A nanobody against a GIY-YIG domain-containing protein

The surface covered by this nanobody is a largely nonpolar patch of beta strands, bordered by helices, a loop and both ends of the target chain. It belongs to a GIY-YIG domain-containing protein from Gammaproteobacteria. All structures and binding effects here are model predictions, and experiments might show something different.

Target sequence: MNADKPWFIYLLRCADNSLYAGVTTDISRRLLEHNTCNVKGAKYTRVRRPVTLAYAEPANTRQQACQREYQIRKLSKTKKEQLVNSYIKTQL

Starting nanobody: QLQLQESGPGLVKPSETLSLTCTVSGGSINSSYFAWGWIRQPPGKGLEWIGHIYSSGSTKYNPSLENRVTISVDTSKNQFSLKLSSVTAADTAVYYCARFLVVSGGRPLIFVRGQGTLVTVSS

The predicted pose of the binder on its target:
Amino acid sequence: MNADKPWFIYLLRCADNSLYAGVTTDISRRLLEHNTCNVKGAKYTRVRRPVTLAYAEPANTRQQACQREYQIRKLSKTKKEQLVNSYIKTQL
Amino acid sequence: QLQLQESGPGLVKPSETLSLTCTVSGGSINSSYFAWGWIRQPPGKGLEWIGHIYSSGSTKYNPSLENRVTISVDTSKNQFSLKLSSVTAADTAVYYCARFLVVSGGRPLIFVRGQGTLVTVSS
């Protein structure tokens, strides 16, 4: 087994209510970087802090995660918000 | 791909033990990153976390239920289970098994959930 470390596709809710898509192997670390790190974060989220996790799904490989990220980026705003809402409803 | 399916009796008498099994298909339960566990939703109420277990056997339970709950894992069968003892009508709910990711400093995230099974506690 390939180190047992899955990839994740995620959406962040930014302070201006927009959504930012990304991939990572560590959701907690990446969220902290987006909110606090000016070098490792992203320009888009840096100017729209704080950001919160709005959606996540795992993928088995980086290639699969990147393909899924591309599919999610192509969704209409309405479809992205539906994805977020369904995800949040399944959370505690 | 990965699917979780609950099985077990839908009717349990008061004071008895509620017992459910979750069967995992399309992927292995044996992972160091995910936990496996149970949530429930009583009629007209929100979701309540019951607890979870890692394939190592390490567990964590909701403090309100911990004296009555046992979660077990059988990696050879790709299954995990719930036992909730001394049930009352308040334990009537839809029970879901789920795969969790426990993030540091935060609540567990649910990535995959079964369809749910109604368990009614009634004489």

Numbering runs sequentially along each chain, without an antibody scheme. In the binder's CDR3 loop, Leu101, Leu109 and Phe111 cover the target's strand residues Phe8, Leu53 and Ala56 to Pro58, while Arg107 and Ile110 meet its tail, Gln91 and Leu92. Tyr33 and Phe34 of CDR1 lie near the target's amino terminus. Each variant is made from and compared with the template, meaning the best design so far.

Carrying R99T, the binder is predicted to bind the target less readily. Arg99 of CDR3 only grazes the target's Pro58, yet the threonine variant cannot be placed with confidence. So small a contact does not explain the loss; arginine may instead support the loop's shape.

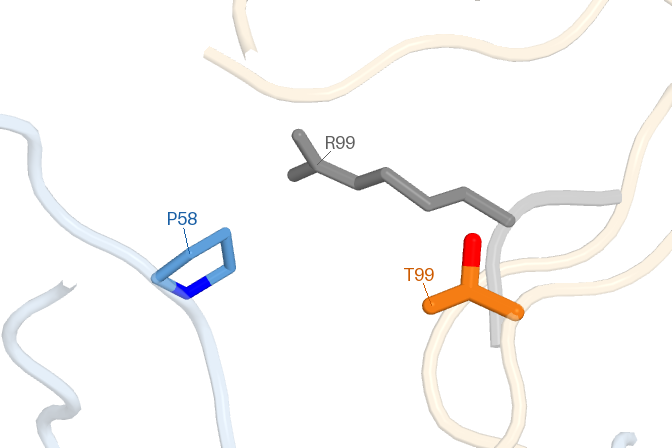
R99T near target Pro58, with the old side chain gray, the new one orange and target residues blue. Only one of the repeated predictions is pictured each time, with dashes for its possible hydrogen bonds; a bond that most other predictions lack is treated as absent in the text.

The variant combining L101Y and F111K shows a loss of predicted affinity. Both original side chains rest on the target's Phe8, and Phe111 also covers Ala56 to Pro58. No reliable pose emerges. A charged lysine plausibly suits this patch poorly, but the pair does not separate the two effects.

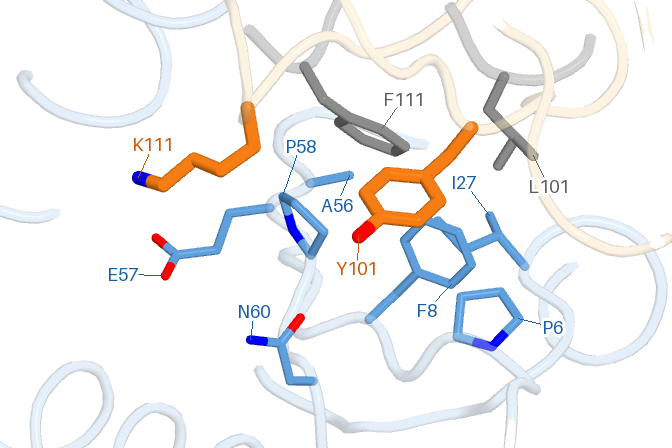
L101Y and F111K with target residues including Phe8, Ile27, Ala56 and Pro58.

I110S, applied to the template, yields a looser predicted binder. Ile110 lies against the target's Gln91 and Leu92, and its backbone hydrogen-bonds to Gln91. Serine could offer the same backbone bond, but the variant's placement is uncertain, suggesting that side-chain bulk helps hold the tail.

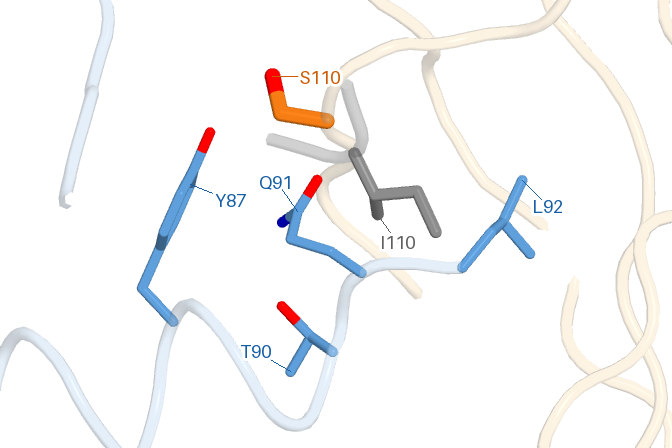
I110S laid onto the template's pose, beside target Tyr87, Thr90, Gln91 and Leu92.

With V103Y, computed binding comes out stronger than for the template. Val103 of CDR3 scarcely reaches the target's Ser28, whereas tyrosine packs against Ile27 and Leu53. The larger ring probably buries nonpolar surface between helix and strand that valine leaves exposed. This variant becomes the template.

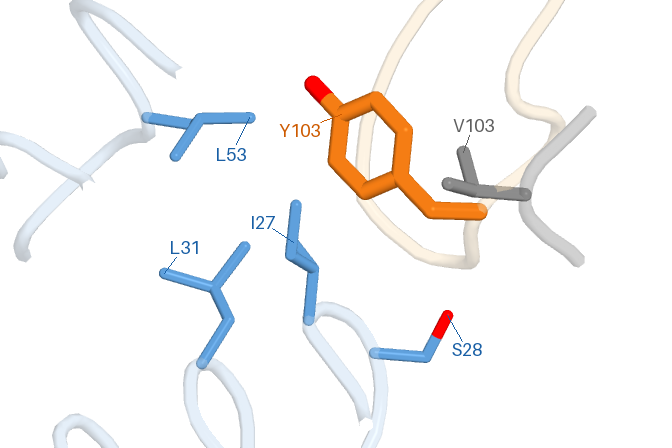
V103Y with target Ile27, Ser28, Leu31 and Leu53.

If L101F and F111Y are introduced, binding is expected to weaken greatly. In the template, Leu101 touches the target's Phe8 and Ile27, and Phe111 touches Phe8, Ala56 and Pro58. The variant has no dependable pose. Crowding around Phe8 or burial of the new hydroxyl could be responsible, and neither mutation can be singled out.

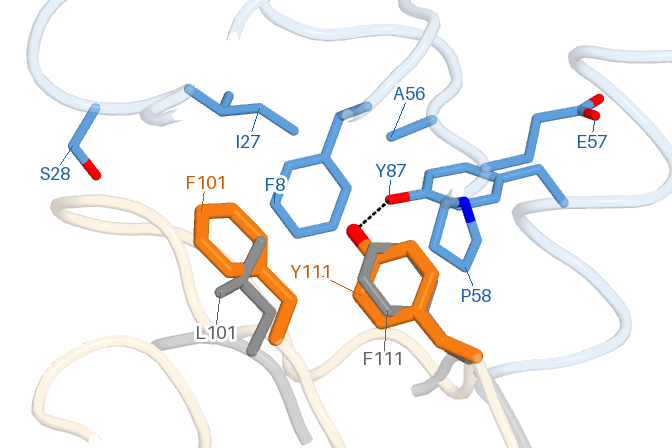
L101F and F111Y with target residues including Phe8, Ile27, Pro58 and Tyr87.

Relative to the template, S104H weakens the modelled association. Serine and histidine at this CDR3 position both make a backbone hydrogen bond to the target's Ser28, so the contacts leave the difference unexplained. Serine stays.

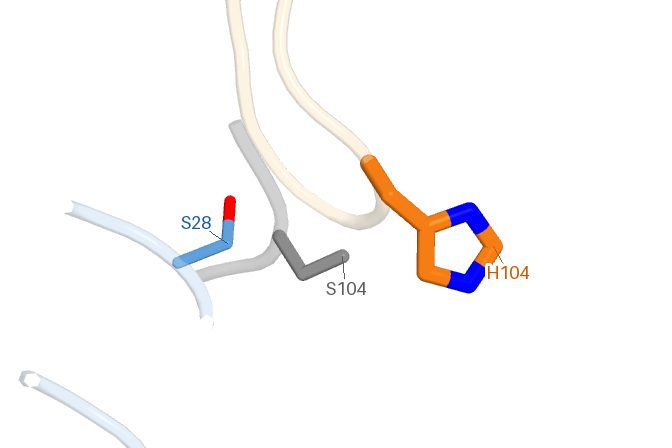
S104H beside target Ser28.

Given R99G, the binder is predicted to engage the target far less readily. Arginine's marginal contact with the target's Pro58 again gives way to an unresolved pose. Glycine removes the side chain and frees the backbone, so this result, like that for threonine, fits a role for Arg99 in organizing CDR3.

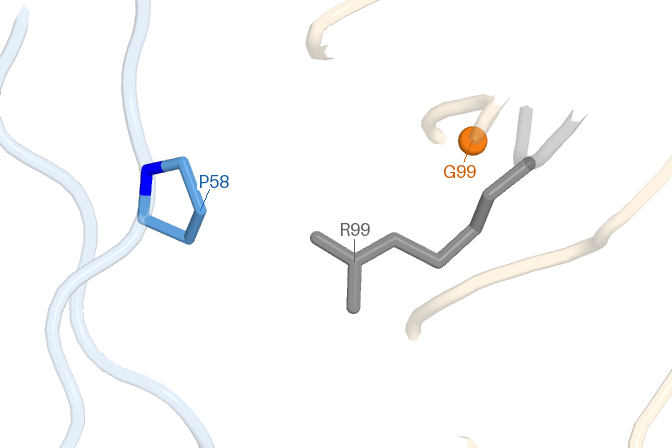
R99G beside target Pro58.

Variant L101Y brings a large gain in predicted affinity. Tyrosine meets the same target residues as leucine, Phe8 and Ile27, but hydrogen bonds appear elsewhere, from binder Tyr33 to target Asn2 and from the side chain of binder Ser104 to target Ser28. The ring may seat the whole nanobody better. L101Y joins V103Y in the template. The result also casts suspicion on F111K in the earlier pair, although that variant lacks Tyr103.

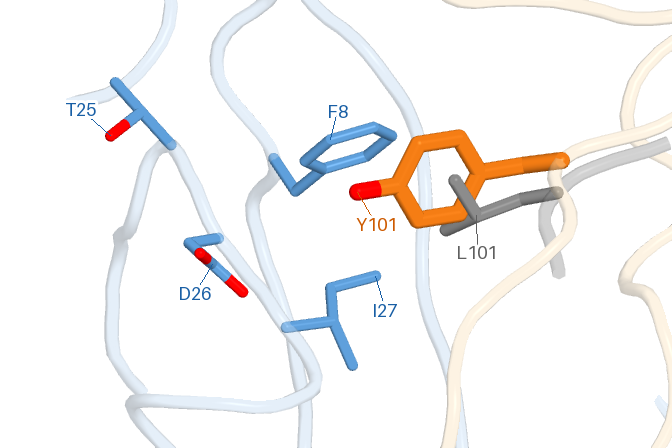
L101Y with target Phe8, Thr25, Asp26 and Ile27.

Y101V, applied to this template, yields a much looser binder in the model. Valine keeps contact with the target's Phe8 but loses Ile27, and the newly gained hydrogen bonds of binder Tyr33 and Ser104 disappear. A short, branched side chain seems unable to span this site.

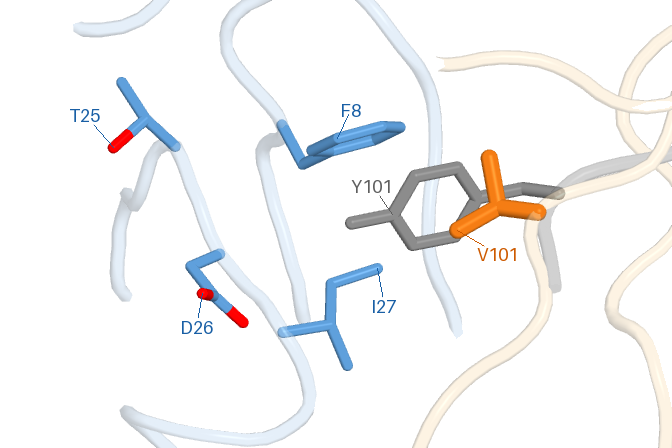
Y101V with target Phe8, Thr25, Asp26 and Ile27.

With Y33N, predicted binding comes out weaker. Tyr33 of CDR1 hydrogen-bonds to the target's Asn2 and lies along Asp4, Lys5 and Pro6. Asparagine bonds to the Asp4 backbone instead and packs only against Pro6. The replacement bond apparently cannot make up for the ring's broad coverage.

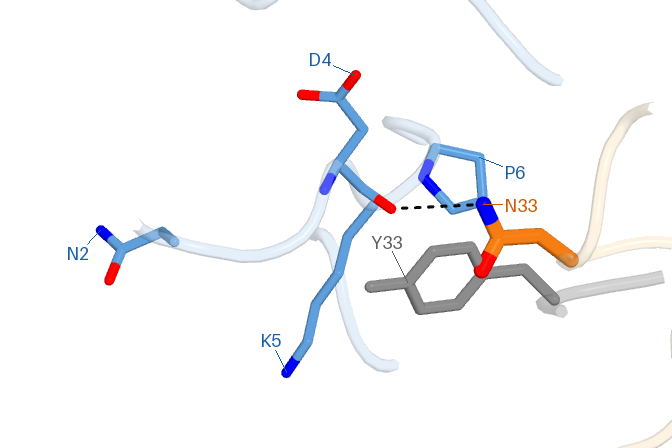
Y33N with target Asn2, Asp4, Lys5 and Pro6.

If Y101M is introduced, binding is expected to fall sharply. Methionine, like tyrosine, reaches the target's Phe8 and Ile27. However, binder Tyr103 loses contact with Ile27, and Ser104 loses its side-chain bond to target Ser28. Touching the same partners is evidently insufficient: tyrosine's rigid ring may position its neighbours in a way that leucine, valine and methionine do not.

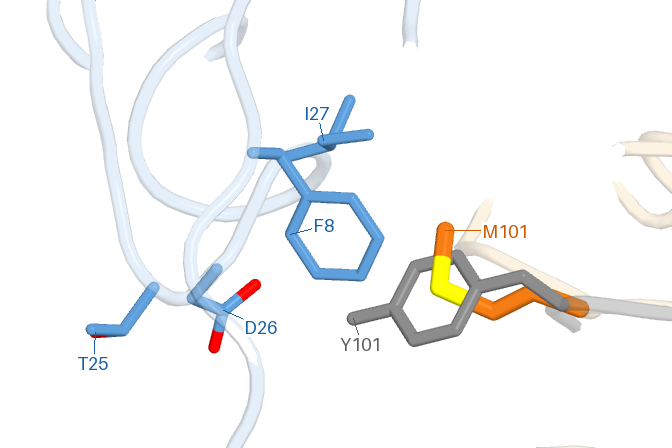
Y101M with target Phe8, Thr25, Asp26 and Ile27.

The variant pairing R99G with L109F shows a large loss of predicted affinity. Gly99 has no lasting contact in place of arginine's brush with target Pro58. Leu109 touches only the target's Leu53, while Phe109 also spreads over Phe8, Ile27, Ala56 and Tyr87. Meanwhile binder Phe111 loses Phe8 and Ala56, and Ser104 loses its side-chain bond. The new ring may compete with Phe111, but R99G alone is already very costly in an earlier template, so the share due to L109F is unclear.

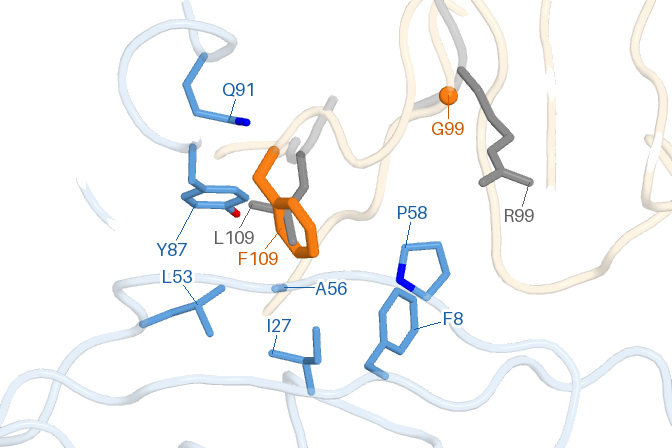
R99G and L109F with target residues including Phe8, Leu53, Ala56 and Pro58.

Applying L109T yields a far looser predicted binder. Where leucine rests on the target's Leu53, threonine hydrogen-bonds to Tyr87 and touches Tyr87 and Thr90. Contacts along the tail shift too: binder Phe100 and Arg107 pack against target Leu92, and Pro108 forms a backbone bond with it. Binder Ile110 loses its hold on Gln91, and Ser104 its side-chain bond to Ser28. The new contacts probably reflect a loop drawn out of a better arrangement.

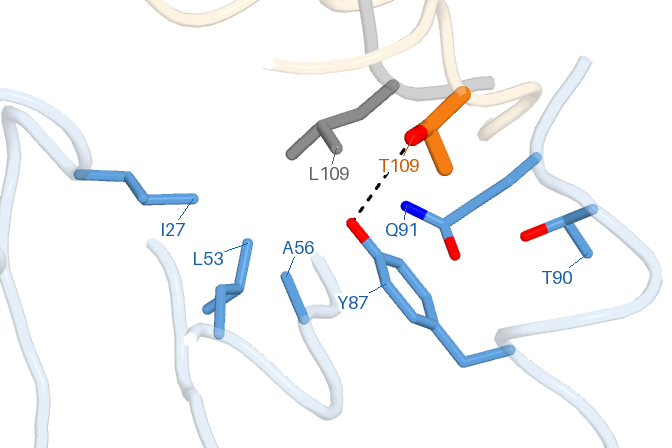
L109T with target residues including Leu53, Tyr87, Thr90 and Gln91.

With R107L and I110H together, computed binding comes out stronger. Arg107's hydrogen bond to the backbone of target Leu92 is replaced by nonpolar packing of Leu107 against that residue. His110 keeps isoleucine's backbone bond and packing with target Gln91 but leaves Leu92. Elsewhere, binder Tyr101 gains a hydrogen bond to the backbone of target Ile27, and Tyr103 stops touching Ser28. The new residues may divide the tail between them more effectively, though neither can be credited alone. Both enter the template.

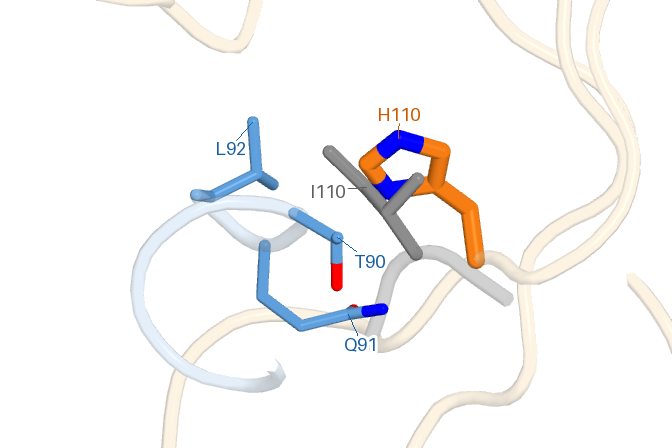
I110H with target Thr90, Gln91 and Leu92.

If L109P is introduced, predicted binding weakens severely. Leu109 sits on the target's Leu53, and with proline the binder has no trustworthy placement. Proline has less reach, restricts the backbone and lacks an amide hydrogen, any of which could disturb the loop beside His110.

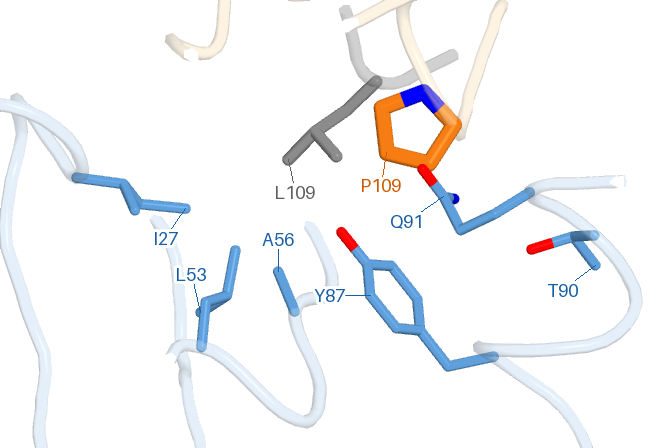
L109P with target residues including Leu53, Ala56, Tyr87 and Gln91.

Relative to the template, Y103I with F111L greatly weakens the modelled association. Tyr103 covers the target's Ile27, Leu31 and Leu53, while Phe111 covers Phe8, Ala56 to Pro58, and Tyr87. The variant gives no convincing pose. Both replacements are hydrophobic, so ring size and shape probably matter at one or both positions.

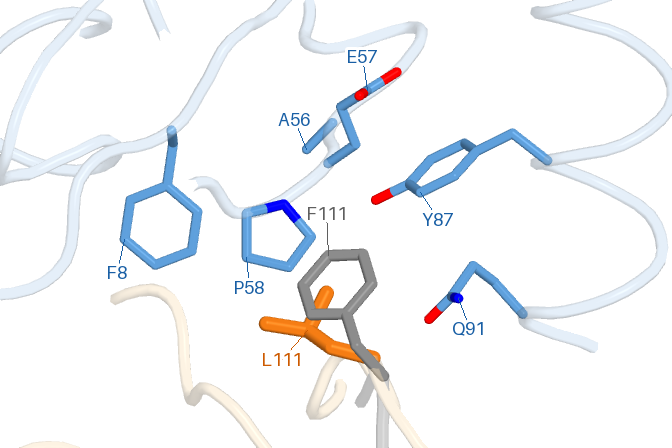
F111L with target residues including Phe8, Ala56, Pro58 and Tyr87.

The best design of the series carries L101Y, V103Y, R107L and I110H. Its predicted binding is far better than that of the starting nanobody, and its interface is modelled with confidence.

Final nanobody: QLQLQESGPGLVKPSETLSLTCTVSGGSINSSYFAWGWIRQPPGKGLEWIGHIYSSGSTKYNPSLENRVTISVDTSKNQFSLKLSSVTAADTAVYYCARFYVYSGGLPLHFVRGQGTLVTVSS

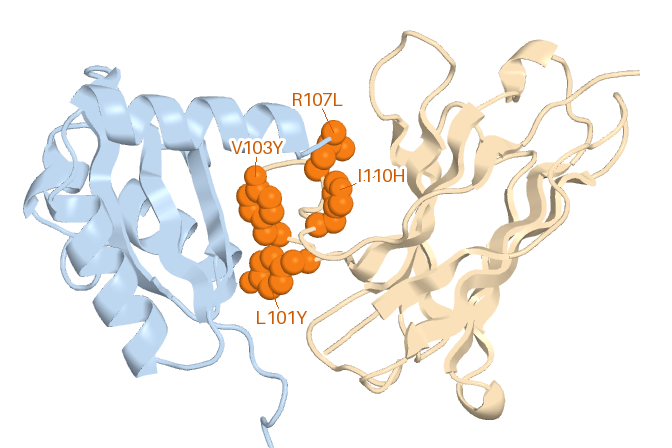
The final complex, with the target pale blue, the binder pale orange and the side chains of L101Y, V103Y, R107L and I110H as orange spheres.

Against this target, the predictions favor a CDR3 that lays aromatic rings over the nonpolar patch. Position 101 prefers tyrosine to leucine, valine or methionine against the target's Phe8 and Ile27, and position 103 prefers tyrosine to valine against Ile27 and Leu53. Leu109 and Phe111 complete this core, although the evidence at 111 comes only from paired mutations. Around the rim, the predictions favor Tyr33 along the target's amino terminus, a small Ser104 bonded to its Ser28, and Leu107 together with His110 on its tail.

They disfavor threonine or proline at binder position 109, serine at 110, histidine at 104 and asparagine at 33. They also argue for keeping Arg99, which hardly meets the target but may support the loop that carries most of the interface.